# Reshaping a minibinder against a winged helix protein

The target is a winged helix DNA-binding domain-containing protein from Actinomycetes.

Target sequence: MGLFRRPSASASSVPPDLLAALALERGERLLGAHSTSTRAGAAWLLATTHRLGLGSASEGLLWLRPWHEVDQASWQREARTLAVTFVDSSRVQQYPLDEATHFLQVFRERVQASVVAAVDLALSGPRKARAVIRADLRTGDLVEQVVLGRGTRPSPEIDEIAAAVLVGLREEVGLPPARG

Starting binder: MFSPEFRRFQERFRREYRRVRSREGRRELWQERMVELVKEFRRRGGPKRELEEKFRELRRLLR

The two are predicted to dock like this:
Amino acid sequence: MGLFRRPSASASSVPPDLLAALALERGERLLGAHSTSTRAGAAWLLATTHRLGLGSASEGLLWLRPWHEVDQASWQREARTLAVTFVDSSRVQQYPLDEATHFLQVFRERVQASVVAAVDLALSGPRKARAVIRADLRTGDLVEQVVLGRGTRPSPEIDEIAAAVLVGLREEVGLPPARG
Amino acid sequence: MFSPEFRRFQERFRREYRRVRSREGRRELWQERMVELVKEFRRRGGPKRELEEKFRELRRLLR
Repeated sequence: MGLFRRPSASASSVPPDLLAALALERGERLLGAHSTSTRAGAAWLLATTHRLGLGSASEGLLWLRPWHEVDQASWQREARTLAVTFVDSSRVQQYPLDEATHFLQVFRERVQASVVAAVDLALSGPRKARAVIRADLRTGDLVEQVVLGRGTRPSPEIDEIAAAVLVGLREEVGLPPARG
Repeated sequence: MFSPEFRRFQERFRREYRRVRSREGRRELWQERMVELVKEFRRRGGPKRELEEKFRELRRLLR
């Protein structure tokens, strides 16, 4: 028998112990997985209905975060790298992927499903920030976030403008006043 | 901002807000006017909770 089909980077190729470590909840499903690498070696990105995870066979789950903690991602075609930012940090995390069309579709869909409302803040100069209301995709509960762009430091002015914007966004989505 | 100044600000803002029909336009107007309020607050100083109370008061005005 000659050449066989090579395994694709998919959920079926994820180490079984790593899949078990996800400890999927009732109603939670694995939607996609893709091999990647870290400084420590081979790893896997794992996308469920509720959460995004990173892990390896040797270390188990390194982290596991709900989709509402993921802010943005972009596919860097020439570098073949998924660049991800989380809500709590402007630092870009980079995950090399070989062929990732299905995983990227799942990833984008889950991030988009978590966003209920978003508004860019009107800041002077080159500063960038957003006020966002996201949903916890497990529970439907809404959370308010202020997401700083790259190179933008926290400041009282940003907090004050974000508070004003969130007053309006909260009403649009039917949330009660935060301090009323 | 002092009470008479804030009352005049409220009246102008309500009038402007009525002219804008789109959700996106209203979001933009809201932010522009709140940025003005934030800048004035920062110039004069004051407790942050008073600024946030003014945001809520203005929002109720528009309901």

Every structure described here, like every gain, loss or lack of change in affinity, is computed rather than measured.

## The binder's second helix

The first variant is Q31K+K39H. Binder Gln31 hydrogen-bonds to the target backbone at Asp120 and Ala122 and lies against Leu121, Ala122 and Val165, while binder Lys39 has no lasting partner. The pair is expected to reduce affinity sharply. The binder can no longer be placed reliably, so there are no new contacts to read, and this result alone cannot separate the two replacements.

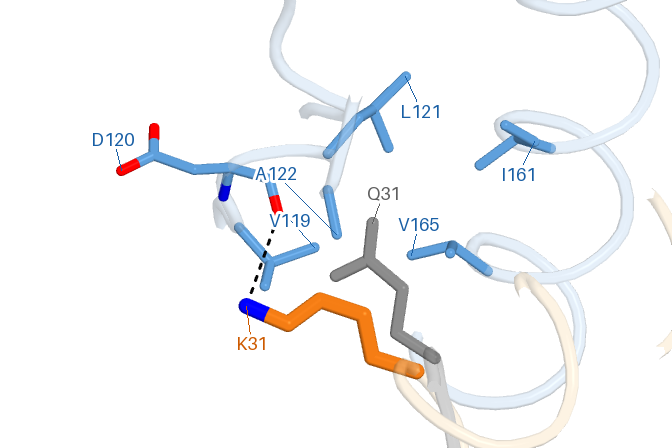
Q31K near target Asp120, Ala122 and Val165, with the old side chain gray, the new one orange and target residues blue. In every panel, a dashed line is a polar contact in that particular model; only those that persist from model to model count as bonds in the text.

Q31K+V35T, also made on the starting design, combines the same replacement of Gln31 with one at binder Val35, which touches target Ile161. It is expected to reduce affinity. Lys31 rests against target Val119 and Val165 and keeps the backbone bond to Asp120 but not to Ala122, while Thr35 trades Ile161 for Ala122. A charge among nonpolar side chains could be costly, though so could the more polar threonine.

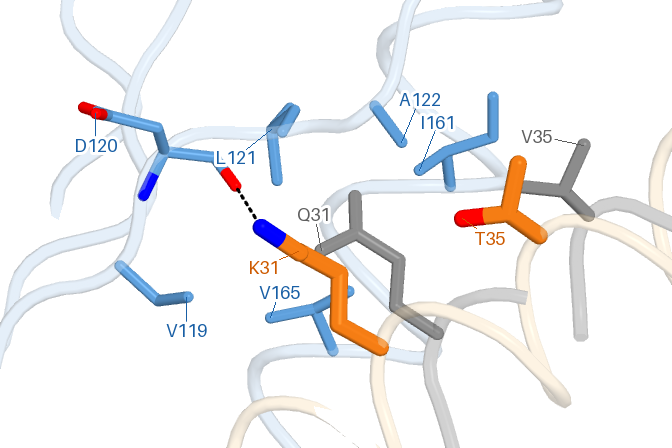
Q31K+V35T with target Val119, Asp120, Ala122, Ile161 and Val165.

K39H alone changes only the binder lysine that lacks a steady partner. This replacement is expected to enhance affinity, and the variant becomes the best design so far. His39 hydrogen-bonds to Glu157 on a target helix, which probably explains the gain. It also makes Lys31 the likelier liability in the first pair.

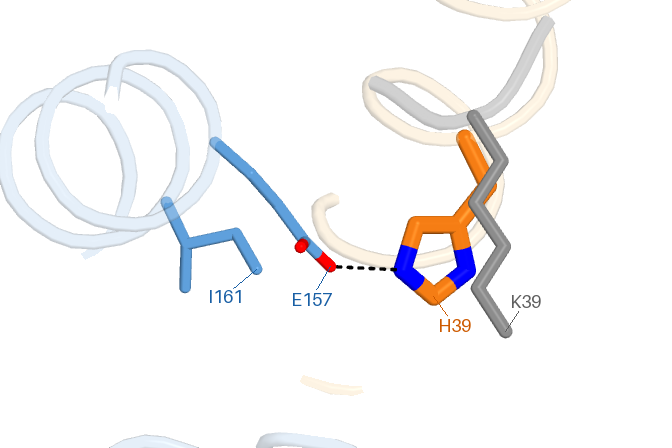
K39H beside target Glu157 and Ile161.

## Along the target helix around Glu160

With His39 carried forward, F55I replaces a phenylalanine on the binder's third helix that lies over target Ala163 and Ala164. Enhanced affinity is expected, and Ile55 is kept too. It retains Ala164 and reaches Val167 in place of Ala163. A compact, branched side chain may fit this nonpolar face of the helix better than a broad ring.

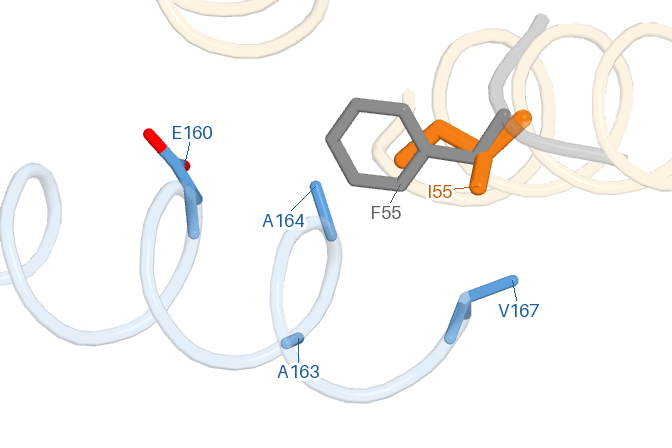
F55I facing target Ala163, Ala164 and Val167.

R42K alters binder Arg42, which runs alongside target Glu157 and Glu160 and forms a salt bridge with the latter. Against the best design so far, it is expected to reduce affinity. Lys42 preserves the salt bridge but loses the packing, suggesting that arginine's reach and flat guanidinium group supply something beyond charge.

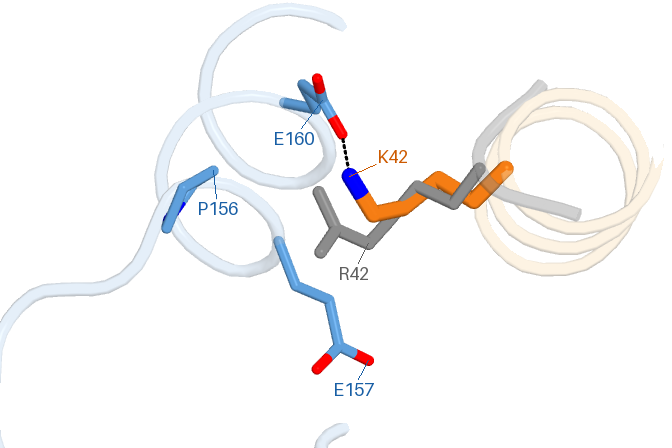
R42K with target Pro156, Glu157 and Glu160.

K48Y puts a tyrosine on the third helix, where binder Lys48 only grazes target Glu160. A large reduction in affinity is expected. The binder shifts on the target, Tyr48 makes only glancing contact with target Ala163, and binder Arg42 stops packing against Glu160. The ring seems to gain little in the altered arrangement, but the contacts do not show why the binder moves.

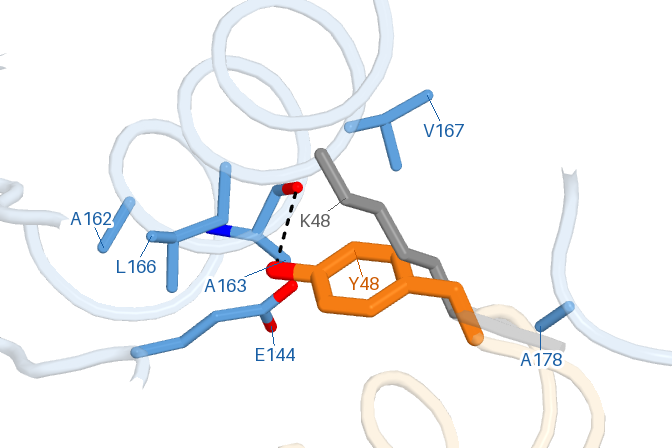
K48Y, with the old binder laid onto the new pose, near target Ala163, Leu166 and Val167.

F41Y adds a hydroxyl to binder Phe41, whose ring leans against target Glu160. Affinity is expected to stay about the same, so Phe41 remains. Tyrosine makes the same contact, and its hydroxyl apparently finds nothing useful to do.

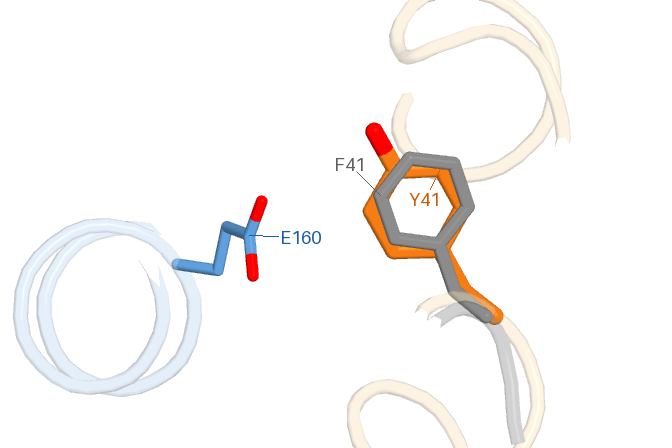
F41Y next to target Glu160.

In V38R, the residue replaced is binder Val38, seated against target Glu160 and Ile161. The change is expected to reduce affinity greatly, and no dependable binding arrangement emerges. Although acidic residues are nearby, a long, charged side chain probably cannot fit where valine meets the target helix.

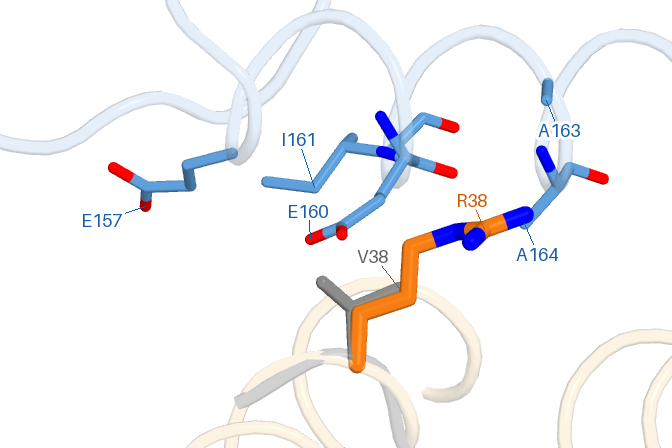
V38R, laid onto the earlier design's pose, near target Glu157, Glu160 and Ile161.

## The target's strand edge and neighboring surfaces

Q31W returns to the binder glutamine that bonds to the backbone of target Asp120 and Ala122 and contacts Leu121 and Val165. Tryptophan is expected to reduce affinity severely. Again the binder has no reliable placement. The indole may be too bulky for the space between the target's strand and helix, and it cannot reproduce the amide's hydrogen bonding.

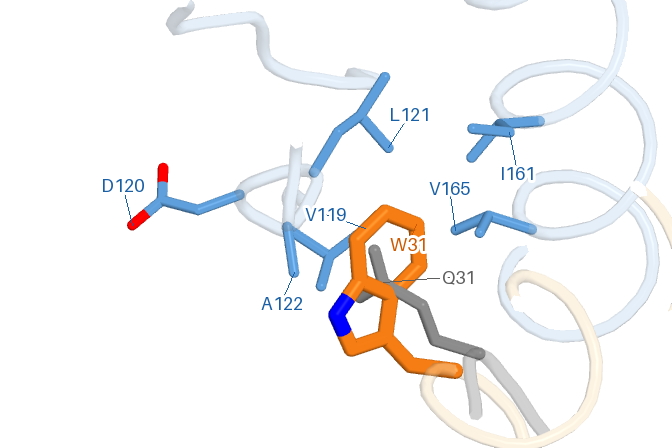
Q31W among target Val119, Asp120, Leu121, Ala122 and Val165.

K48L swaps binder Lys48, with its marginal contact to target Glu160, for leucine. Little change in affinity is expected, and the replacement is not kept. Leu48 lies against target Ile133, Leu142 and Arg170, but in a different binding arrangement altogether. The result therefore says little about whether leucine suits the original interface.

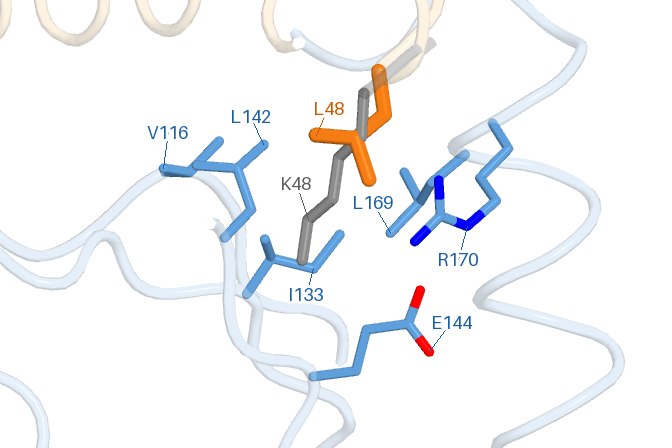
K48L, with the old binder laid onto the new pose, near target Ile133, Leu142 and Arg170.

Q31A+R59Q removes the amide through which binder Gln31 holds the target backbone, and also replaces binder Arg59, which contacts target Val167 and forms a salt bridge with Glu171. Together they are expected to enhance affinity, and both join His39 and Ile55 in the best design so far.

Ala31 nestles against target Val119 and Val165, while Gln59 keeps Val167 and hydrogen-bonds to Glu171. Binder Trp30 gains a hydrogen bond to the backbone of target Val165, and binder Arg27 gains contact with Ala117 and Glu172, although binder Arg42 and Leu51 lose their packing against Glu160. A small residue at 31 may let this end of the helix settle closer, but neither replacement is tested alone, so the credit belongs to the pair.

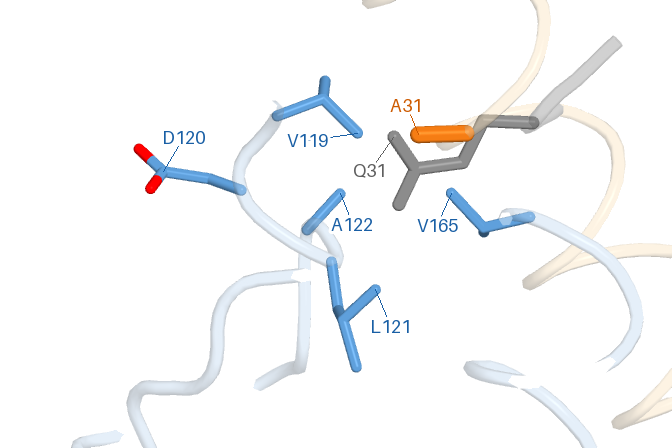
Q31A with target Val119, Asp120, Ala122 and Val165.

## The helix face from Glu157 to Val167

R42P+I55R changes both contacting helices. Binder Arg42 now touches target Glu157 and pairs with Glu160, and binder Ile55 covers Ala164 and Val167. The variant is expected to reduce affinity substantially. Pro42 makes no lasting contact, and binder Arg43 takes over the salt bridge, while Arg55 keeps isoleucine's partners. Binder Trp30 loses its bond to Val165 and its contact with Val167, and binder Val38 leaves Glu160. Proline may distort the second helix, though a charge on the nonpolar patch could also contribute.

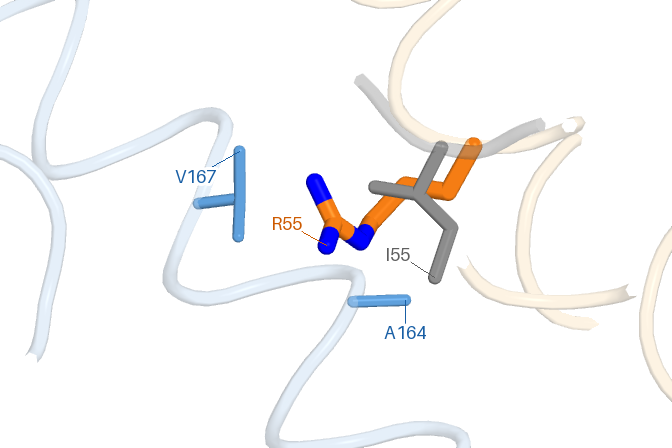
I55R over target Ala164 and Val167.

I55T changes only the binder isoleucine covering target Ala164 and Val167. It is expected to leave affinity essentially unchanged, and Ile55 stays. Thr55 reaches both residues. Because threonine and isoleucine both branch at the beta carbon, shape may matter more here than strong hydrophobicity, which also fits the gain over phenylalanine.

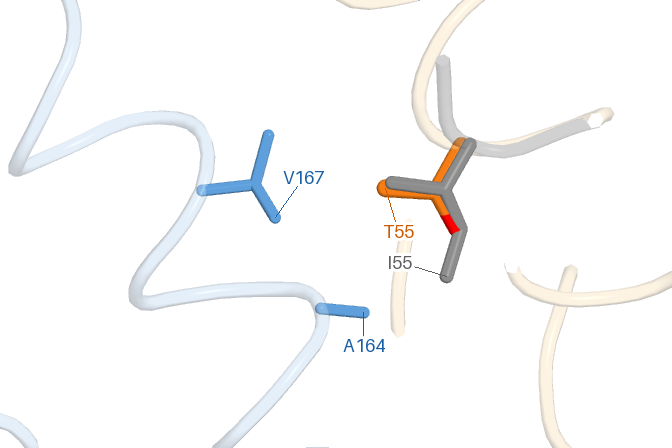
I55T against target Ala164 and Val167.

## The acidic patch at Glu171 and Glu172

R23K replaces binder Arg23, which lies against target Glu172 and forms a salt bridge with it. No appreciable change in affinity is expected, and arginine is retained. Lys23 scarcely reaches Glu172, while binder Lys48 gains a salt bridge to target Glu160. Either the original pairing contributes little or the new one compensates.

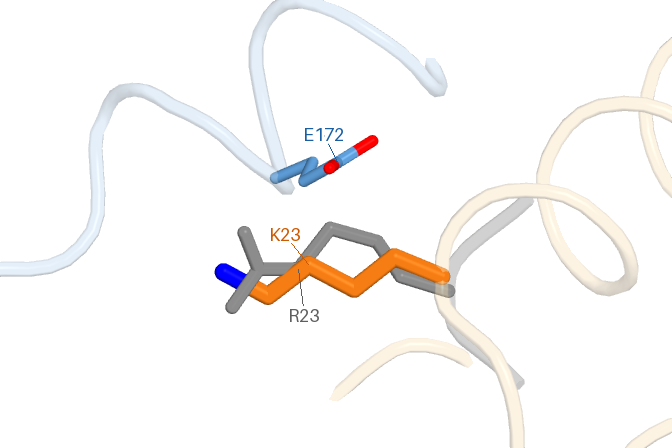
R23K near target Glu172.

R27Q+L62Q introduces two glutamines. Binder Arg27 stretches across target Ala117, Val119 and Leu169 and forms a salt bridge with Glu172, and binder Leu62 touches Glu171. The combination is expected to reduce affinity. Gln27 keeps only Leu169, and Gln62 merely brushes the target around Glu171. Binder Arg23 loses its salt bridge and Trp30 its contact with Val167, though binder Gln59 gains a bond to the Val167 backbone. Losing Arg27's combination of packing and charge is a plausible cause, but Leu62 may matter as well.

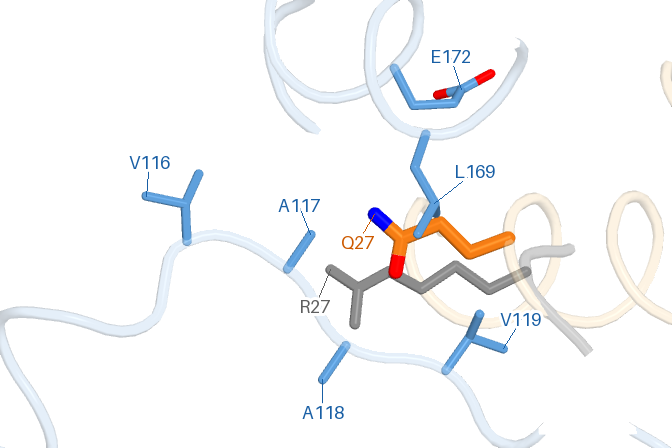
R27Q with target Ala117, Val119, Leu169 and Glu172.

## The middle of the binder's second helix

M34Y places a ring where binder Met34 fits against target Ala164 and Val165. A steep reduction in affinity is expected. Tyr34 retains only Ala164, and its neighbors rearrange. Binder Trp30 loses its backbone bond to target Ala164 and picks up Leu169, while binder Arg27 exchanges packing against Ala117 and Glu172 for a bond to the Ala118 backbone. Flexible methionine probably conforms to a space that the rigid ring disturbs.

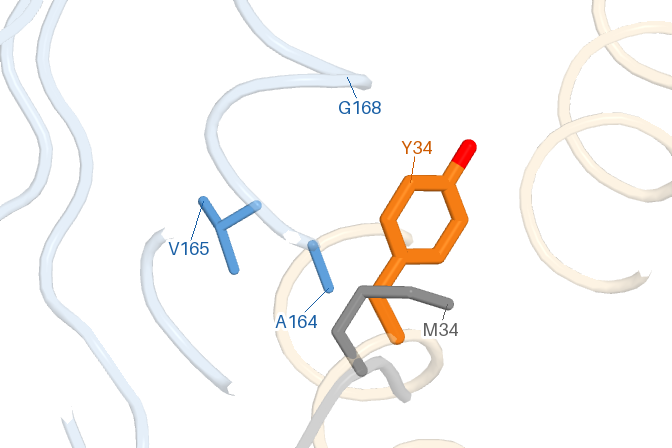
M34Y facing target Ala164, Val165 and Gly168.

H39R replaces the binder histidine that hydrogen-bonds to target Glu157. Affinity is expected to hold about level, so His39 remains. Arg39 forms a salt bridge with Glu157 and a hydrogen bond to target Ser124, but also approaches target Arg127. Repulsion between the two arginines may offset the added contacts.

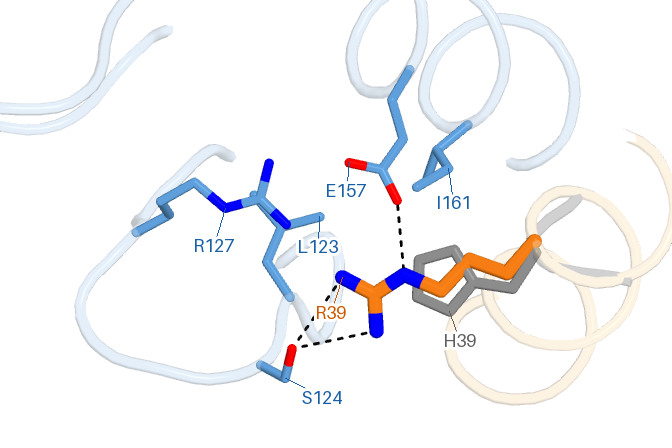
H39R among target Ser124, Arg127 and Glu157.

## The interface as a whole

The best design overall is Q31A+K39H+F55I+R59Q. These replacements together are expected to enhance affinity greatly over the start, and the interface is predicted with confidence.

Final binder: MFSPEFRRFQERFRREYRRVRSREGRRELWAERMVELVHEFRRRGGPKRELEEKIRELQRLLR

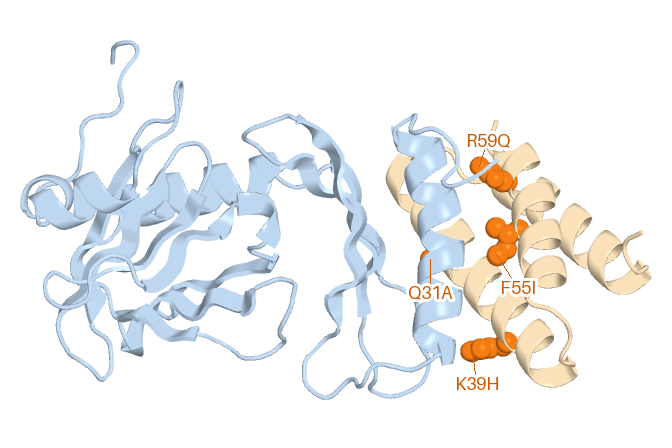
The final complex, with the target pale blue, the binder pale orange and the side chains that differ from the start as orange spheres.

The predictions favor a binder that fits closely over the target's nonpolar Val119, Ile161, Ala164, Val165 and Val167. On the binder, Trp30 supplies packing and backbone hydrogen bonds, flexible Met34 covers the center, and Val35 and Val38 meet target Ile161. Position 55 suits a compact, beta-branched residue, either isoleucine or threonine. Alanine is favored at 31, at least together with glutamine at 59.

Around this center, the predictions favor polar partners for the target's glutamates: histidine or arginine at binder position 39 for Glu157, arginine over lysine at 42 for Glu160, and probably arginine at 27 for Glu172. Binder Gln59 and Arg63 engage Glu171, and positions 23 and 41 tolerate conservative replacements. The changes to avoid, as modelled, are tryptophan at 31, tyrosine at 34 or 48, and arginine at 38. Lysine at 31 and proline at 42 are also suspect, though each appears only alongside another replacement.